A protein surface that mixes exposed backbone, nonpolar side chains and charged groups poses a chemical problem: a binder must cover the nonpolar parts while compensating each polar group it strips of water. The SprT-like domain-containing protein from Akkermansia presented such a surface to an 85-residue minibinder. All structures and effects on binding described here were predicted by computer, not measured.

Target sequence: MSNLDTFKTYLTNNQNDEAINFLNNTYFQGDKTYQLKVKDFGGDHAHAKTGGTESSPCITFKPAYLRRILTSPTNEEEVFAKCISTLRHERMHVTQLIKGEFRTKTPDELEFMAYSEELLPDSALPALSDAMWEAAWKKADDHYGKLTIPSQAYQDRKALIDQLRANK

Starting binder sequence: MKTRKEYQELLDKPKETKEEAKEVLKEVLKFVIEDYKKKGQNYDFEKDVKIIEDDDGVYAELNGFEESYYKDGNLYYFDISLFGE

The two are predicted to dock like this:
Amino acid sequence: MSNLDTFKTYLTNNQNDEAINFLNNTYFQGDKTYQLKVKDFGGDHAHAKTGGTESSPCITFKPAYLRRILTSPTNEEEVFAKCISTLRHERMHVTQLIKGEFRTKTPDELEFMAYSEELLPDSALPALSDAMWEAAWKKADDHYGKLTIPSQAYQDRKALIDQLRANK
Amino acid sequence: MKTRKEYQELLDKPKETKEEAKEVLKEVLKFVIEDYKKKGQNYDFEKDVKIIEDDDGVYAELNGFEESYYKDGNLYYFDISLFGE
Repeated sequence: MSNLDTFKTYLTNNQNDEAINFLNNTYFQGDKTYQLKVKDFGGDHAHAKTGGTESSPCITFKPAYLRRILTSPTNEEEVFAKCISTLRHERMHVTQLIKGEFRTKTPDELEFMAYSEELLPDSALPALSDAMWEAAWKKADDHYGKLTIPSQAYQDRKALIDQLRANK
Repeated sequence: MKTRKEYQELLDKPKETKEEAKEVLKEVLKFVIEDYKKKGQNYDFEKDVKIIEDDDGVYAELNGFEESYYKDGNLYYFDISLFGE
């Protein structure tokens, strides 16, 4: 049974917590630095969030977002890869939270780095489709453009994702 | 005015009442607004901070972040969130 099929089986059995933990175990080595939850929260456009404290980070997915593969029969692999990419995105926010950056960085700085993390090559993860990769690049680029004085680290990361895009 | 470290210690201690938790959130967000002002970002506490209460806690939004205290048993615990995509 493929990883995609295993994930779908958990969701079909209404085992949302098991489904998100399966992704974490399979693709992120069962990372225990954060809790994983599946429940609704505010924010009409958000699919997931990272919260908690610096010592107790938590990633939360909306149930409808986690479960959308069940209603996407013609692009299941694409939806599966994007779900994992969203977890990768939120894991960057965990790193930022642990470092105290929710207190010291703007949302644009934080989201630029999180979206740019989705763009980095990683052969252990299912690849994003070209369309979803480009959408994530555009999100990163938009956030970068809102920075007033980007640090050298942000400039270096921007150059990297632009080079990746040019080479696609 | 407290230091940034003193504010973090204040936030991390669980609170006994929702009213205490709400007052702590207000105090911390006023500090955060002053810090933003030093960085050239002007927020107004009365206009830009949204505070919502429900049976499970108190939640304060500013600039894409949510700082909250949620009830777990008899105590209220601090949470800070950034909404992702």

In the starting model, the binder's fourth strand ran alongside the target's, with binder Ile80, Leu82 and Gly84 making backbone hydrogen bonds to target Gly52, Thr50 and Ala48, respectively. Binder Phe65 lay against target Phe102, Pro107 and Leu110. All mutations were in the binder, and each mutant was built from the running best and compared with it.

The first mutant combined p.Gln8Pro and p.Leu11Lys in the first helix, where both original residues grazed target Arg103 and Gln8 also brushed target Glu54. Introducing the pair decreased predicted affinity. No reliable binding arrangement emerged. Proline may have disturbed the helix, or lysine may have repelled the arginine, but the effects were not separated.

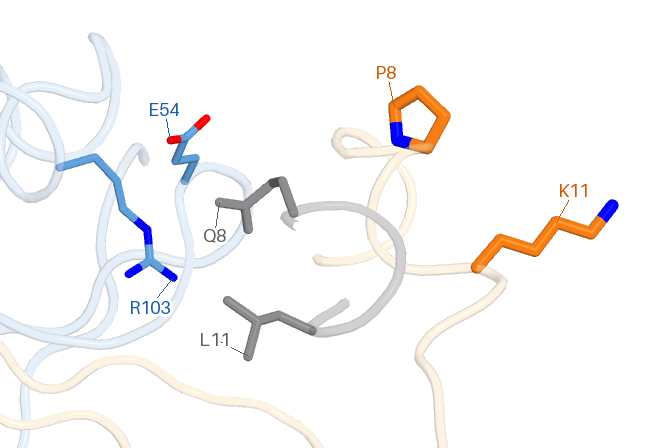
The p.Gln8Pro and p.Leu11Lys mutant laid onto the earlier pose near target Glu54 and Arg103, with old side chains gray, new ones orange and target residues blue. Here and below, any dashes link polar atoms that lie close in one sampled model; the text goes by what most predictions agree on, which may be fewer bonds.

The mutation p.Arg4Lys altered another residue at the fringe of target Arg103. This mutant was predicted to bind about as strongly as the running best. Its placement was uncertain, although retaining the positive charge at a marginal contact plausibly changed little. It was not kept.

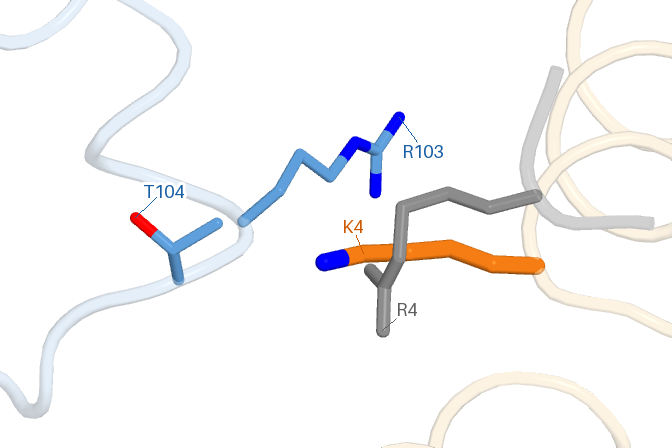
The p.Arg4Lys mutation beside target Arg103 and Thr104.

Next, p.Leu11Phe was paired with p.Phe78Leu. Both old side chains skimmed target Arg103, and Phe78 also skimmed target Thr53. Carrying these mutations, the binder was essentially unchanged in predicted binding. Neither new residue held a steady contact. Gains elsewhere, including salt bridges to target Lys39 and Lys49, perhaps offset the lost backbone bond from binder Ile80 to target Gly52. The starting design remained the running best.

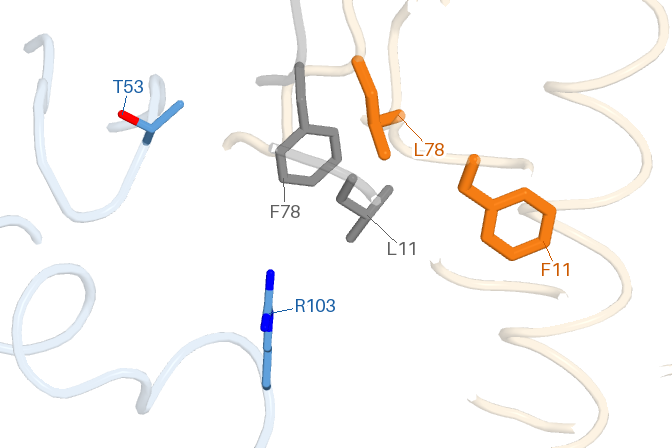
The p.Phe78Leu and p.Leu11Phe mutations with target Thr53 and Arg103.

The mutation p.Asp79Glu lengthened a fourth-strand residue that rested on target Gly52 and hydrogen-bonded to its backbone. Predicted affinity improved, making this the running best. Glu79 kept the packing but lost the hydrogen bond, while binder Arg4 settled against target Arg103 and binder Phe83 against target Gly42 and Gly43. The benefit may therefore have come from a small shift in how the binder sat.

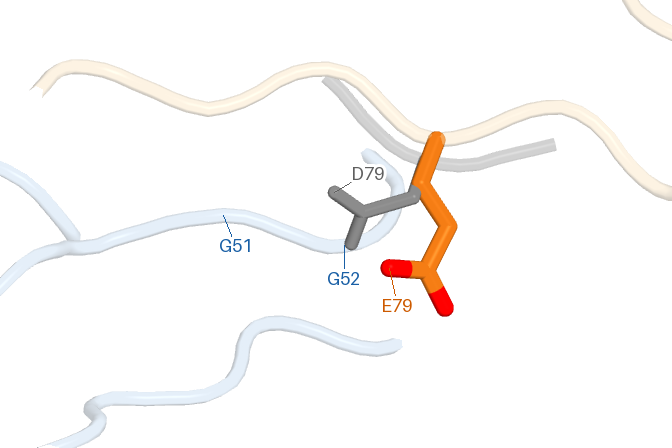
The p.Asp79Glu mutation beside target Gly51 and Gly52.

The mutations p.Ile80Phe and p.Glu85Val were then combined. Ile80 paired with target Gly52 and packed on Phe102, while Glu85 lay on target Tyr115 and hydrogen-bonded to His143. Introducing them sharply decreased predicted affinity. The binder could not be placed with confidence. A rigid ring might have crowded the strand pairing, and valine could not replace the side-chain hydrogen bond; either could have been responsible.

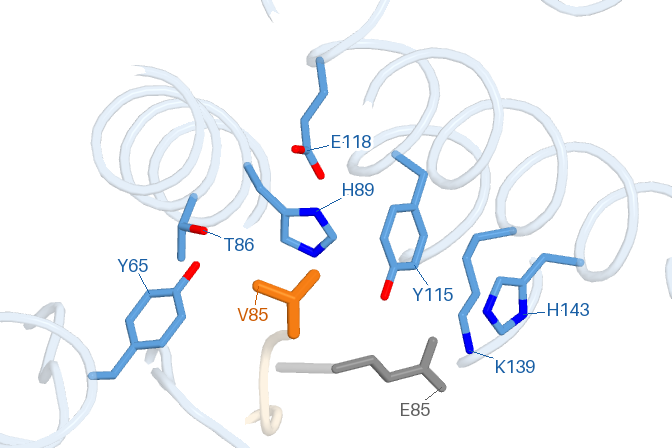
The p.Glu85Val mutation among target residues including Tyr115, Lys139 and His143.

Another mutant carried p.Tyr70Arg, p.Ile80Gln, p.Gly84Leu and p.Glu85Phe. Besides Ile80 and Glu85, it replaced Tyr70, which grazed target Lys49, and Gly84, which paired with target Ala48. It was predicted to bind far less strongly than the running best. No dependable pose was found, leaving the cause open, though so much change along the pairing strand could well have dislodged it.

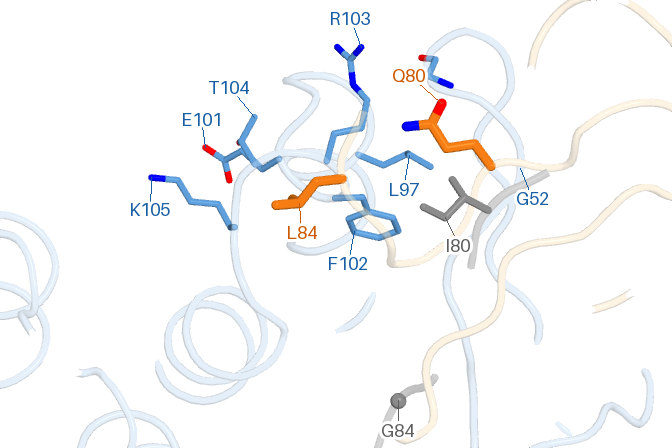
The p.Gly84Leu and p.Ile80Gln mutations laid onto the earlier pose, with target residues including Gly52, Leu97, Phe102 and Arg103.

The next mutant joined p.Gln8Asn to p.Leu82Gln. Gln8 had only brushed target Arg103, whereas Leu82 paired with target Thr50 and packed on His93, Phe102 and Leu110. Carrying both mutations, the binder was greatly improved in predicted binding and became the running best. Asn8 hydrogen-bonded to target Arg103, which also gained a salt bridge from binder Asp12. Gln82 retained the backbone pairing and the packing on His93 and Phe102, and added a hydrogen bond to target Glu111. Its amide probably suited a pocket containing a carboxylate, although neither mutation was tested alone. Binder Gly40 and Gln41 also gained hydrogen bonds, to target Thr148 and Thr106, respectively.

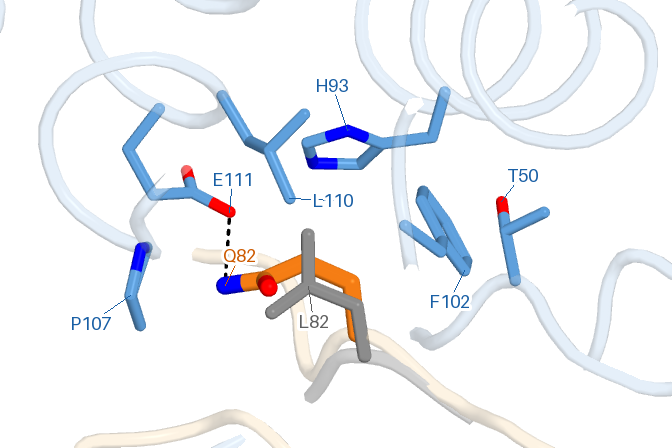
The p.Leu82Gln mutation among target Thr50, His93, Phe102, Pro107, Leu110 and Glu111.

The mutation p.Gln41Lys replaced a loop residue that hydrogen-bonded to target Thr106 and Asp108. Predicted affinity worsened greatly. Lys41 formed a salt bridge with Asp108 but gave up Thr106, while binder Tyr36 lost its packing on that threonine and binder Arg4 lost its hold on target Arg103 and Thr104. In this setting, the ion pair apparently did not repay those losses.

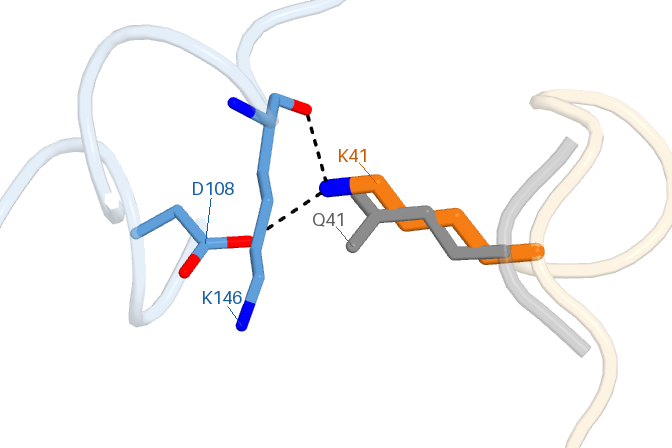
The p.Gln41Lys mutation near target Asp108 and Lys146, with the old binder laid onto the new pose.

The pair p.Gln82Lys and p.Gly84His changed the glutamine bonded to target Glu111 and the glycine paired with target Ala48. Introducing them markedly decreased predicted affinity. Yet Lys82 made a salt bridge with Glu111, and His84 hydrogen-bonded to target His89 and packed against Glu90 and Tyr115. These contacts did not explain the loss; burying the new polar groups may have cost more than their interactions returned.

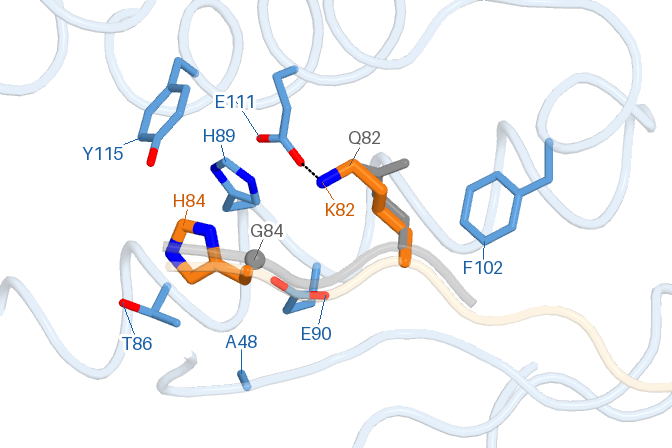
The p.Gln82Lys and p.Gly84His mutations with target residues including Ala48, His89, Glu90, Glu111 and Tyr115.

In the following mutant, p.Asp12Asn neutralized the salt-bridge partner of target Arg103, and p.Ser81Thr enlarged a residue lightly touching target Lys49 through Gly52 and Phe102. It was predicted to bind much more weakly than the running best. Its position on the target was unresolved. Loss of the charge and crowding by the added methyl group were both plausible causes.

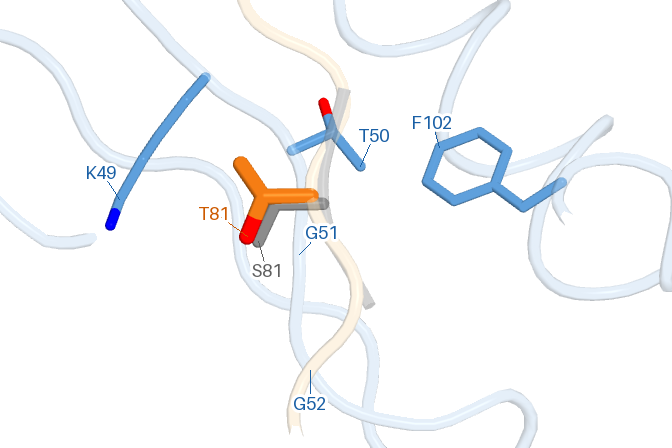
The p.Ser81Thr mutation beside target Lys49, Thr50, Gly51, Gly52 and Phe102.

The mutation p.Gln41Glu revisited the amide bonded to target Thr106 and Asp108. Carrying it, the binder was severely impaired in predicted binding. Glu41 brought a negative charge close to Asp108, and the same Arg4 and Tyr36 contacts vanished as with lysine. Since both charges fared badly, the shared cause was more likely loss of the glutamine's hydrogen bonds than repulsion alone.

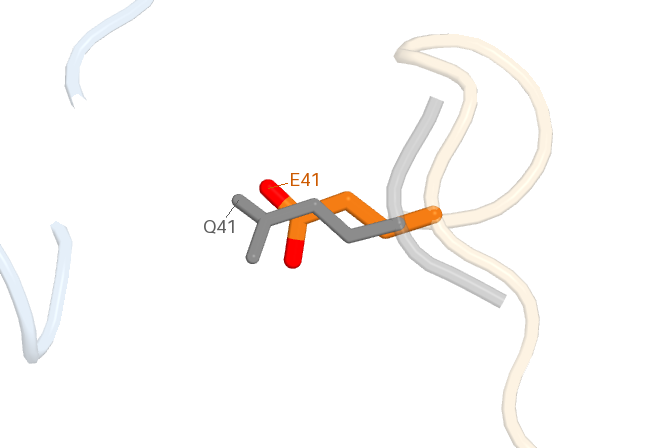
The p.Gln41Glu mutation, with the old binder laid onto the new pose and no target residue near enough to be drawn.

The mutations p.Leu62Tyr and p.Ser81His enlarged residues in slight contact with target Pro107 and the target strand, respectively. Predicted affinity worsened. Tyr62 found no steady partner, and His81 packed on target Gly51. The contacts gave no clear explanation, although both mutants with a larger residue at position 81 had lost ground, hinting at limited room.

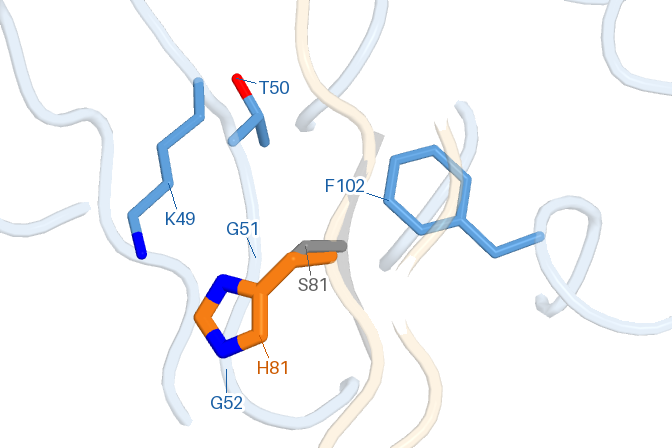
The p.Ser81His mutation beside target Lys49 through Gly52 and Phe102.

A further mutant combined p.Asn63Tyr, p.Phe65Leu, p.Glu79Asp and p.Glu85Asp, whose original residues packed on target Pro107, Phe102, Gly52 and His47, respectively. Introducing the set greatly decreased predicted affinity. No convincing pose remained. It reversed the favorable mutation at position 79 and removed an aromatic contact with Phe102, but the loss could not be assigned to any one change.

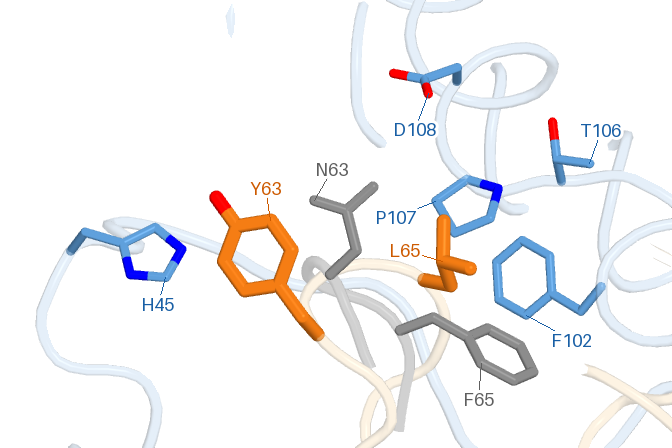
The p.Asn63Tyr and p.Phe65Leu mutations laid onto the earlier pose, near target His45, Phe102, Thr106, Pro107 and Asp108.

Then p.Glu61Arg, at a position without a steady contact, was combined with p.Ile80Met, at the residue touching target Gly52 and Phe102. This mutant was predicted to bind more strongly than the running best and replaced it. Arg61 hydrogen-bonded to the backbone of target Gly42. Met80 preserved isoleucine's contacts and also reached target Arg103. A flexible, nonpolar chain perhaps fitted better than phenylalanine or glutamine had, though each was accompanied by other mutations.

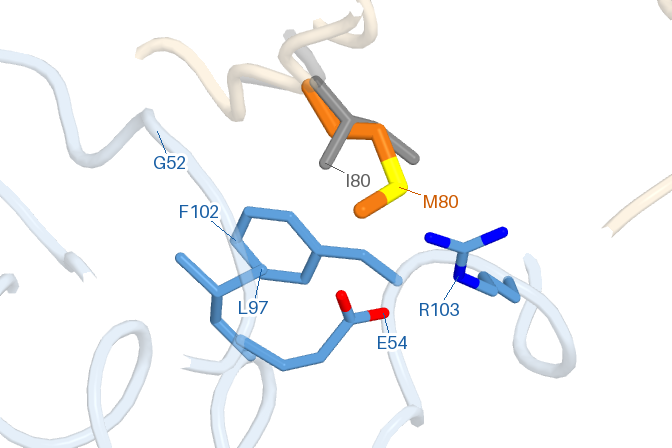
The p.Ile80Met mutation among target Gly52, Glu54, Leu97, Phe102 and Arg103.

Another mutant brought together p.Val32Phe, p.Gln41Lys, p.Asn63Asp and p.Glu67Leu. Of the old residues, only Gln41 held steady contacts, with target Thr106 and Asp108. Carrying these mutations, the binder was improved in predicted binding and became the running best. Phe32 packed on target Arg103, Lys41 formed a salt bridge with Asp108, and Asp63 packed on Pro107 despite approaching Asp108's like charge. Leu67 made no lasting contact. Unlike in the single lysine mutant, the Arg4 and Tyr36 contacts survived, suggesting that lysine's effect depended on its surroundings. An aromatic ring against arginine may have helped, but no mutation was isolated.

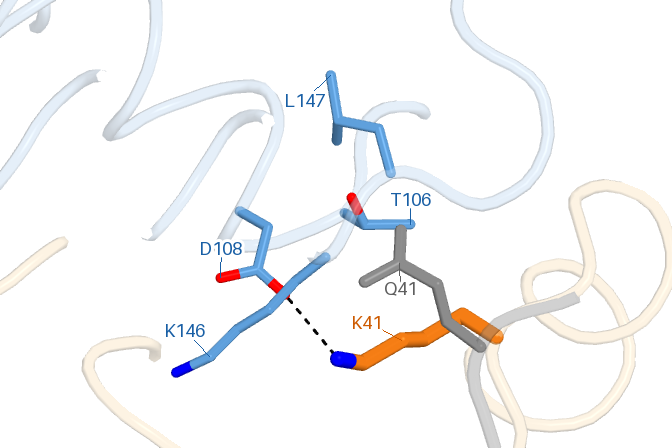
The p.Gln41Lys mutation near target Thr106, Asp108, Lys146 and Leu147.

This mutant was the best overall, with a confidently modelled interface and far better predicted binding than the start. It carried p.Gln8Asn, p.Val32Phe, p.Gln41Lys, p.Glu61Arg, p.Asn63Asp, p.Glu67Leu, p.Asp79Glu, p.Ile80Met and p.Leu82Gln.

Final binder sequence: MKTRKEYNELLDKPKETKEEAKEVLKEVLKFFIEDYKKKGKNYDFEKDVKIIEDDDGVYARLDGFELSYYKDGNLYYFEMSQFGE

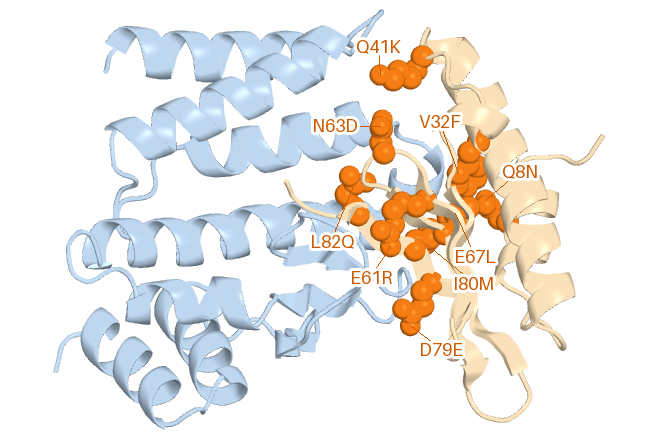
The final complex, with the target pale blue, the binder pale orange and side chains differing from the start as orange spheres.

The predictions favored a binder that paired its backbone with target Gly52, Thr50 and Ala48 through positions 80, 82 and 84. Along that strand, they favored glutamate at 79, flexible methionine at 80, small residues at 81 and 84, and a neutral amide at 82 reaching target Glu111. Target Arg103 was best surrounded by binder Arg4, Asn8, Asp12 and Phe32, which supplied hydrogen bonding, an opposite charge and an aromatic face. Binder Tyr36 and Phe65 provided aromatic cover for target Thr106, Pro107 and Phe102, while Arg61 ended in a salt bridge with target Asp44. Position 41 suited glutamine, or lysine only in company with other mutations. The predictions disfavored acid at 41 and, less certainly because the mutations came in groups, proline in the first helix, loss of the charge at 12, and bulky or positively charged replacements at positions 80 to 82 and 84.